# Mutating a nanobody against a bacterial glycosyltransferase

The target is a glycosyltransferase from Pseudomonadota.

Target sequence: MIFVTVGTTLPFDDLIRLVDEAVGCGAIQDKVICQIGHGAYQPRHCEFFHYSQSLSDYLDQADRVICHGGTGSTLDVVARGKKFVAVANPKGADDHQTQFLARLAKVVPILWTRELSEVLPLLARAENYRYQTAEVPSLADDLNGYIAQLGSEAV

Starting nanobody, numbered sequentially along the chain: QVQLQESGGGLVQSGGSLRLSCAASRNSPRLDIMGWYRQAPGNQRELVASISSRGNMLYVDSVKGRFTISRDIAENTVYLQMNSLNPEDTAVYYCKGTLYEGVDQYDYWGKGTQVTVSS

Predicted starting complex, target first:
């Protein structure tokens, strides 16, 4: 199963449509479940929902994840050691998701993009890769400090 | 300009070991990510392993438990210890370094080193 999450705040209909069309044409043969948040596009070939009390069951069951560049979603996926692709939503103010993912990439060798055309190739590559992260408390401390610095510098 | 130089490739029998090294040129900035890619004849270049300056690593599943990536951050050097080699590991191995400046990503490639594993 592939879990796709765009969070709850910013719609990312172009990503959801890309994935839905890929399932419909057979480019993705896995079962796909999408959290679409505030999105207006309703998938025709994927199971979807807007909100859940917890994403833990979806993340635990997922073989691969496609997540937007939201701080909470991305850090949760990294901490779980999931195979994933992170995708920057361009609708965020001042390209915030791209800025976050680029800075995260300095400290974690993530598969990420800001170009929708790269999502499916990266997803295929993610199948064969496994993260080995530093001890979780140390990684969380490093990332939290780094994220706080990004917020401070962006002001 | 960043230049990457690989060493340690060669011919080895199945079950053997090799250690690859890659150093960035002396005046290079500290690279954020360093890693190893390989390309066998007729295949696309694939990631083998990469490592950040914080020690976070990514491995291709086929080499996990056999290959270990490490780096010397002060010397801007990355290593790949390859144990339990088999003929399917035969490829040209390329060093890659990545530098992030803000949102911009700069990639640097070595020229490659041949690894040949005989049966």

None of these nanobodies has been made or assayed, so all structures and binding effects are predictions.

## 1. S50T and S53N

Both serines sit in the nanobody's CDR2, where Ser50 grazes the target's Pro109 and Ser53 grazes its Lys106. The double mutant is expected to be a much weaker binder than the starting design, which remains the template.

Thr50 stays at the fringe of Pro109. Asn53 rests against Lys106 and forms a backbone-to-backbone hydrogen bond with it, while the nanobody's Asn56 loses contact with the target's Val108. The larger side chains may nudge CDR2 out of place, but the contacts hardly explain so large a drop.

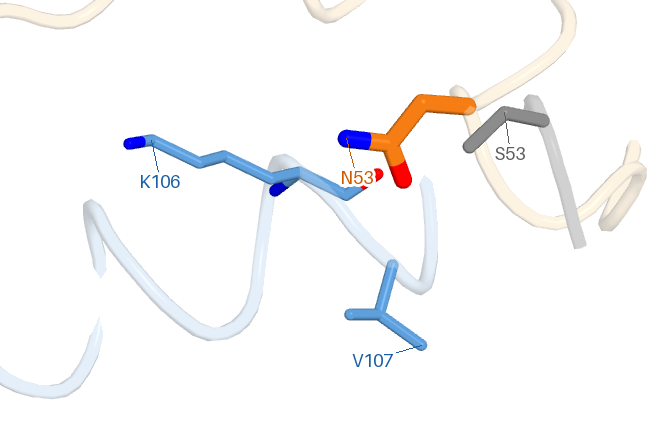
S53N beside target Lys106 and Val107, with the old side chain in gray, the new one in orange and target residues in blue. These views use one predicted model apiece and draw its polar contacts as dashes; the text counts only contacts that most of the models share.

## 2. Y59W

Tyr59 in CDR2 lies along a target strand, pairing its backbone with that of Arg130 and leaning on Gln132. With tryptophan here, predicted affinity is higher, and this design becomes the template.

The backbone pairing survives, and Trp59 now hydrogen bonds to Gln132. That bond is a plausible source of the gain, which comes despite the nanobody's Leu58 and Lys64 easing away from Arg130 and its Val60 from Asn128.

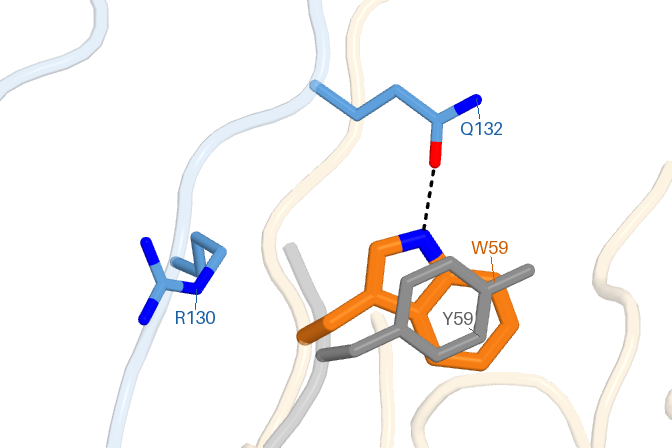
Y59W with target Arg130 and Gln132.

## 3. N56A and L58Y

In CDR2, Asn56 hydrogen bonds to the backbone of the target's Val107 and Ala134 and touches Val108. Leu58 nestles among the target's Pro109, Leu111, Tyr129 and Tyr131. Computed binding goes down sharply, so the template is unchanged.

The variant has no reliable placement on the target. Alanine cannot make the asparagine's side-chain hydrogen bonds, and tyrosine may be too big for the leucine's niche. Either could be responsible.

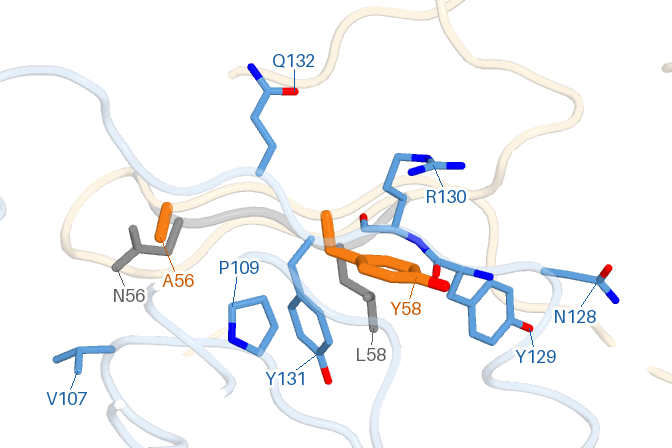
L58Y and N56A laid onto the earlier design's pose, with target Val107, Pro109 and Asn128 through Gln132.

## 4. S52E and N56T

Ser52 in CDR2 touches the target's Val107 and hydrogen bonds to its backbone, which Asn56 also holds along with that of Ala134. Predicted affinity is far lower, and neither mutation is kept.

The binding mode becomes uncertain. Glutamate is long, charged and unable to donate a hydrogen bond as serine does, while threonine has less reach than asparagine. Together they probably undo the grip on the target's backbone.

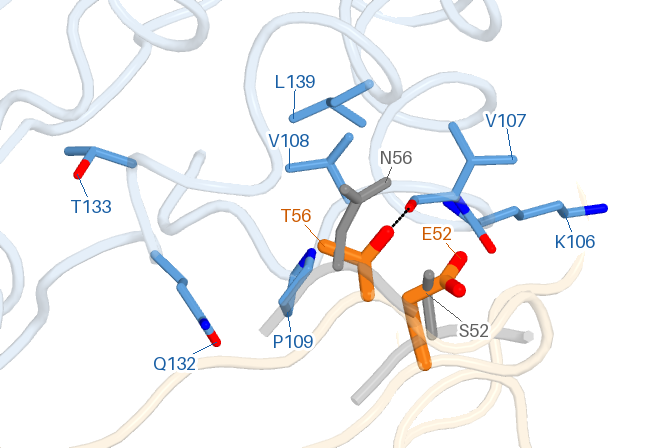
N56T and S52E amid target Lys106 through Pro109, Gln132, Thr133 and Leu139.

## 5. S53T and L58F

The nanobody's Ser53 only brushes the target's Lys106, whereas Leu58 is surrounded by Pro109, Leu111, Tyr129 and Tyr131. This pair is expected to give a much weaker binder, and the template stands.

No dependable complex emerges. Crowding by phenylalanine seems the likelier cause, since position 58 is far more involved in the interface, but this design alone cannot clear Thr53.

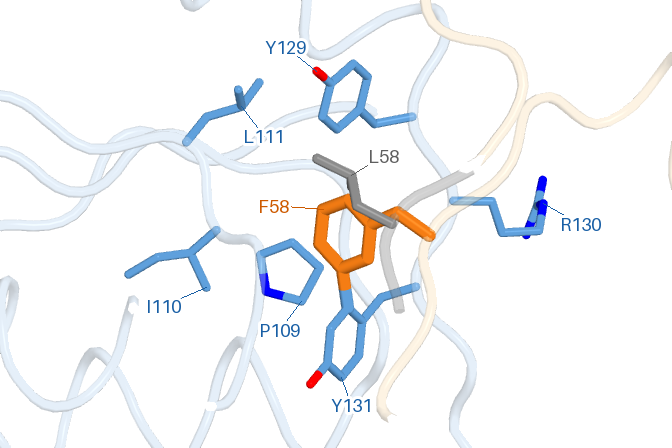
L58F among target Pro109 through Leu111 and Tyr129 through Tyr131.

## 6. D32A

Asp32 in CDR1 rests against Lys106, on a target helix. Swapping it for alanine sends computed binding far down, so the aspartate stays.

Ala32 still touches the lysine, and the nanobody's Asp61 stops resting on the target's Asn128. Although Asp32 has no modelled salt bridge, its negative charge may complement Lys106 or help shape CDR1. The contact changes alone do not account for the size of the loss.

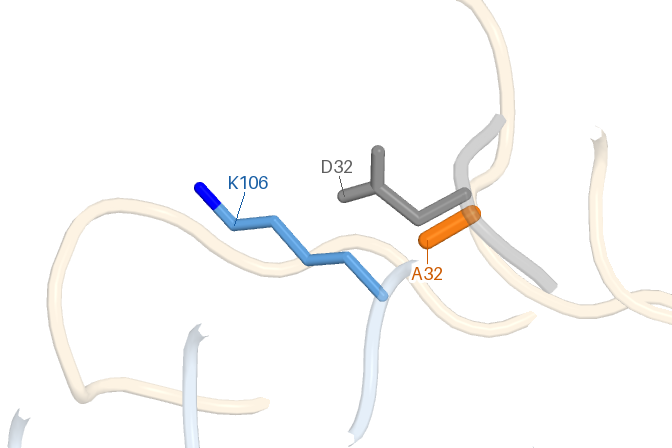
D32A next to target Lys106.

## 7. W59N

The template's Trp59 pairs with the backbone of the target's Arg130 and hydrogen bonds to Gln132. With asparagine in its place, predicted affinity is about the same, and the template keeps tryptophan.

Asn59 makes both interactions too. The nanobody's Leu58 and Val60 regain contact with Arg130 and Asn128 respectively, and its Leu47 adds a backbone hydrogen bond to Tyr129. A large ring thus appears unnecessary. What tryptophan and asparagine share, and the original tyrosine lacks in the model, is the bond to Gln132.

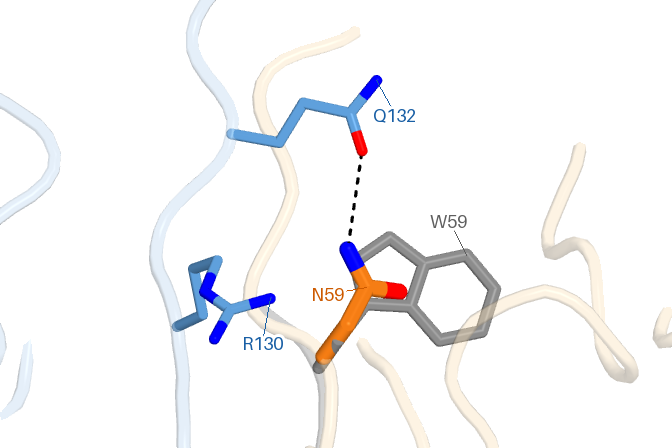
W59N with target Arg130 and Gln132.

## 8. L58F

This time the nanobody's Leu58, which contacts the target's Pro109, Leu111, Tyr129 and Tyr131, is mutated alone. Computed binding falls steeply, and the mutation is dropped.

Again the nanobody cannot be placed with confidence. L58F is therefore enough to explain design 5, leaving the effect of S53T unknown. Phenylalanine is hydrophobic too, so the likely problem is shape: a flat, rigid ring may not fit where a branched leucine does.

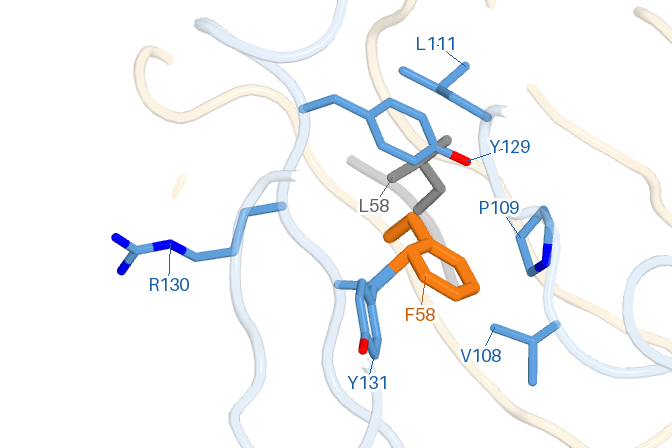
L58F with target Val108, Pro109, Leu111 and Tyr129 through Tyr131.

## 9. D32F and Y100I

Asp32 of CDR1 touches the target's Lys106. Tyr100 of CDR3 lies across Ala102, Ala105 and Lys106 on the same helix, and both touches and hydrogen bonds to the target's Trp112. Predicted affinity is much lower, leaving the template as it is.

The model settles on no trustworthy arrangement. Phenylalanine removes the negative charge, as D32A did, and isoleucine gives up the tyrosine's ring and hydroxyl. Both plausibly contribute, but their shares cannot be separated.

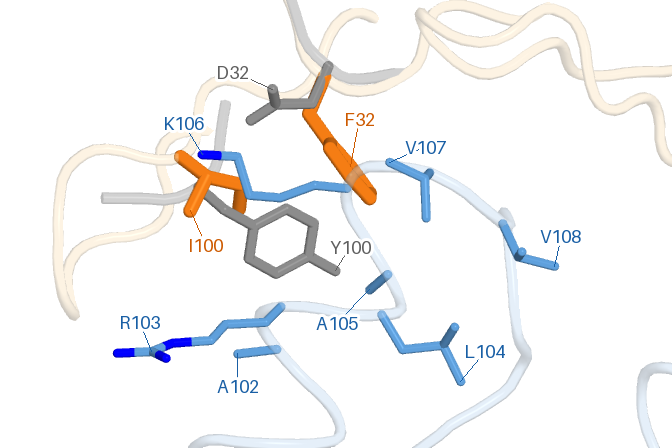
Y100I and D32F laid onto the earlier design's pose, with target Ala102 through Val108.

## 10. V103Q

Val103 in CDR3 sits against Thr98, Gln99 and Ala102 on the target's helix. The glutamine variant is expected to be a weaker binder and is not carried forward.

Gln103 keeps Thr98 and Gln99, loses Ala102 and gains a backbone hydrogen bond with the target's Arg114. The nanobody's Leu47 also picks up one with Tyr129. Compact nonpolar contact with the helix seems to be worth more than these added bonds.

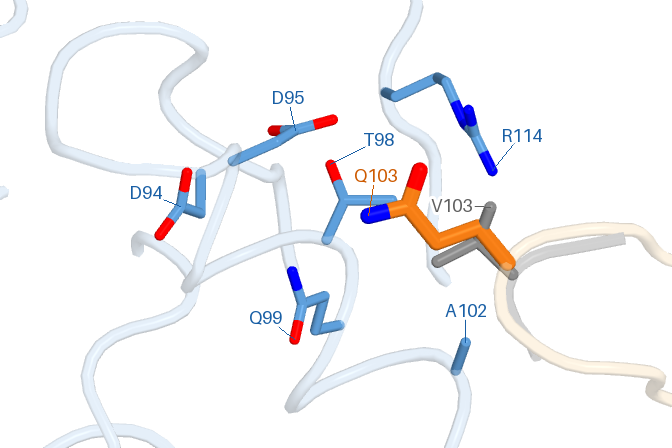
V103Q near target Asp94, Asp95, Thr98, Gln99, Ala102 and Arg114.

## 11. L58R

Arginine replaces the nanobody's Leu58 amid the target's Pro109, Leu111, Tyr129 and Tyr131. Computed binding goes down a long way, so leucine is retained.

The prediction yields no credible binding mode. A long, charged side chain is probably a poor match for this largely nonpolar niche, particularly with the target's Arg130 nearby.

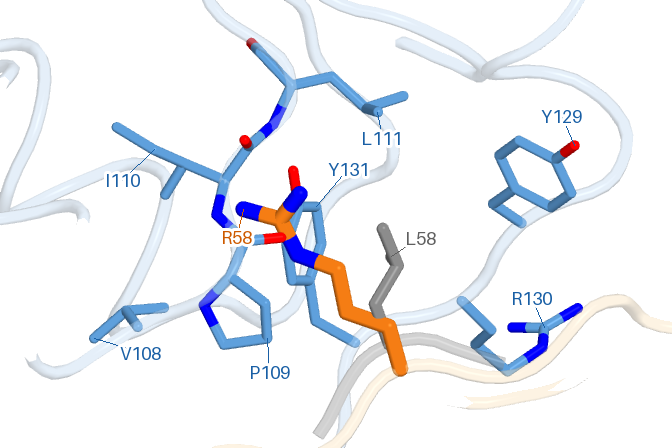
L58R laid onto the earlier design's pose, with target Val108 through Leu111 and Tyr129 through Tyr131.

## 12. Y100R

Tyr100 in CDR3 covers the target's Ala102, Ala105, Lys106 and Trp112, with a hydrogen bond to the last. With arginine here, predicted affinity is far lower, and the template is unchanged.

Arg100 reaches the same residues but lacks the hydrogen bond. Elsewhere, the nanobody's Leu58 gains contact with Arg130, and its Asp61 stops resting on Asn128. The missing bond and a positive charge beside Lys106 are the likely costs, suggesting that covering this surface is not enough.

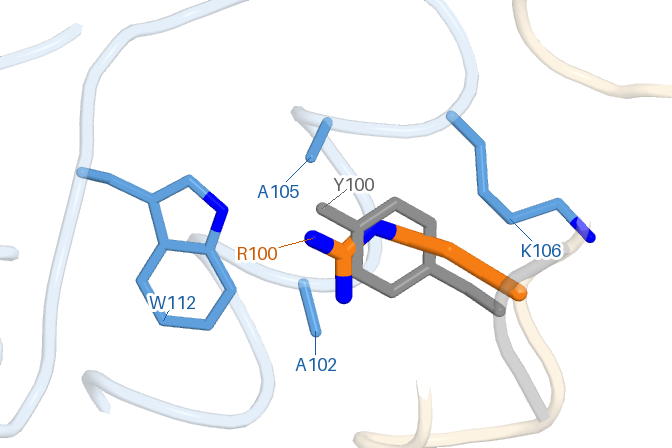
Y100R against target Ala102, Ala105, Lys106 and Trp112.

## 13. S52D and N56Y

Ser52 and Asn56 of CDR2 both hydrogen bond to the backbone of the target's Val107, and Asn56 also engages Ala134 and Val108. The result is expected to be a much weaker binder, and both mutations are discarded.

The nanobody shifts to a different pose, with Asp52 on the target's Pro121 and Tyr56 among Leu18, Ala22, Cys25, Ala27 and Leu120. These contacts probably reflect loss of the original fit more than discovery of a useful site. As in design 4, an acid at 52 comes with loss of Asn56, so neither can be blamed alone.

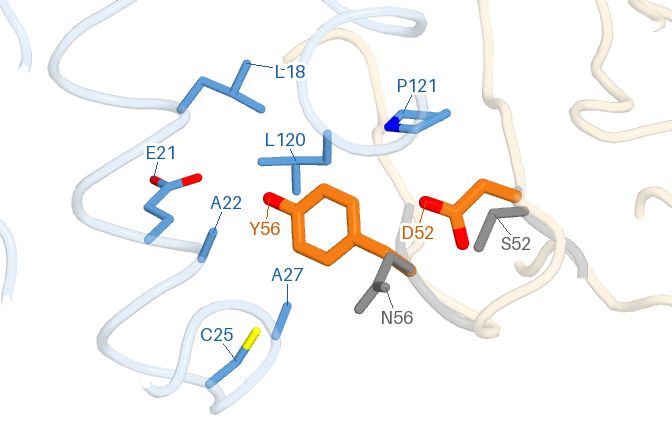
N56Y and S52D, with the old binder laid onto the new pose, near target Leu18, Glu21, Ala22, Cys25, Ala27, Leu120 and Pro121.

## 14. S50N and G55N

In CDR2, Ser50 is just within reach of the target's Pro109, and Gly55 skims Gln132 and Ala134. Computed binding goes up, making this the new template, with Trp59 retained.

Asn50 now sits firmly against Pro109, Asn55 only grazes Gln132, and the nanobody's Leu58 recovers its contact with Arg130. Asparagine may bridge a gap at position 50 that neither serine nor the threonine of design 1 closes. Asn55 could also help by influencing the loop's shape, so the credit belongs to the pair.

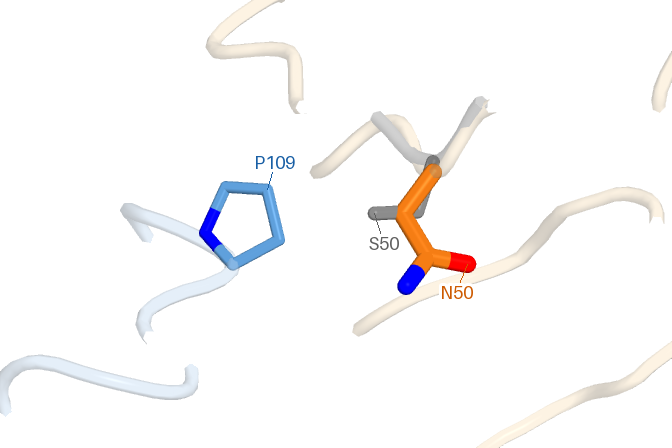
S50N beside target Pro109.

## 15. L58T and V103A

Leu58 of CDR2 now contacts the target's Pro109, Leu111, Tyr129, Arg130 and Tyr131, while Val103 of CDR3 meets Thr98, Gln99 and Ala102. Shrinking both makes predicted affinity much lower, and the template stays.

No reliable complex is found. Each mutation removes nonpolar surface, probably loosening the fit on both the strand and the helix, though their separate effects are unknown.

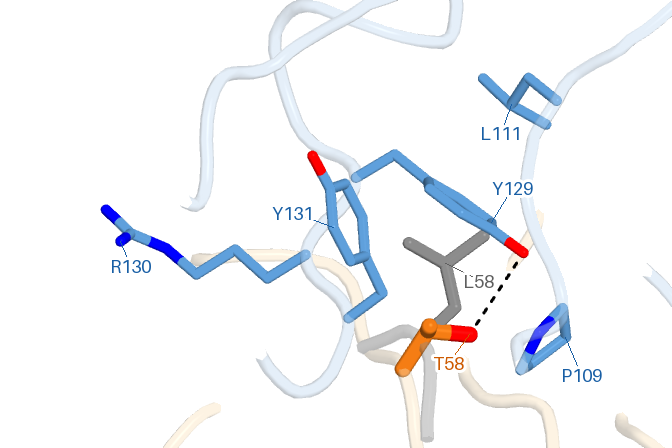
L58T among target Pro109, Leu111 and Tyr129 through Tyr131.

## What the target wants from a binder

The best nanobody is design 14, carrying S50N, G55N and Y59W. It has a confidently modelled interface and is expected to be a far stronger binder than the start.

Final sequence: QVQLQESGGGLVQSGGSLRLSCAASRNSPRLDIMGWYRQAPGNQRELVANISSRNNMLWVDSVKGRFTISRDIAENTVYLQMNSLNPEDTAVYYCKGTLYEGVDQYDYWGKGTQVTVSS

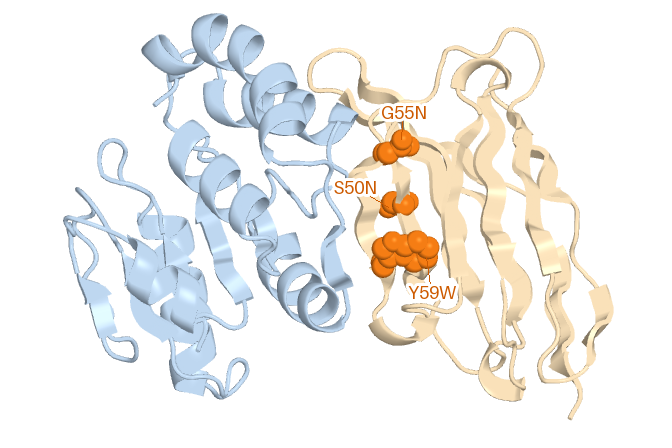
The final complex, with the target in pale blue, the nanobody in pale orange and side chains that differ from the start as orange spheres.

The predictions favor a CDR2 that pairs with the target's strand, through the backbones of nanobody positions 57 and 59 against Gln132 and Arg130. Position 59 does best with a side chain that also hydrogen bonds to Gln132, whether tryptophan or asparagine. Position 58 favors leucine in the niche formed by the target's Pro109, Leu111, Tyr129 and Tyr131. Small polar residues, Ser52 and Asn56, hold the target's backbone at Val107, although they were only mutated in pairs. Asparagines at 50 and 55 are favored together, with Asn50 meeting Pro109.

On the target's helix, the predictions favor the nanobody's Asp32 beside Lys106, Tyr100 reaching across to hydrogen bond with Trp112, and a compact, nonpolar Val103 against Ala102. Salt bridges from the nanobody's Arg54 to Asp142, and from its Asp61 to Lys83 and Arg130, appear in both the starting and final models but were never probed by mutation.

The predictions argue against a ring or a positive charge at 58, removing the acid at 32, arginine at 100, glutamine at 103, replacing Ser52 and Asn56 together, and combining Thr50 with Asn53. The computed gains come from positions with loose or improvable contacts, while the closely fitted residues are left intact.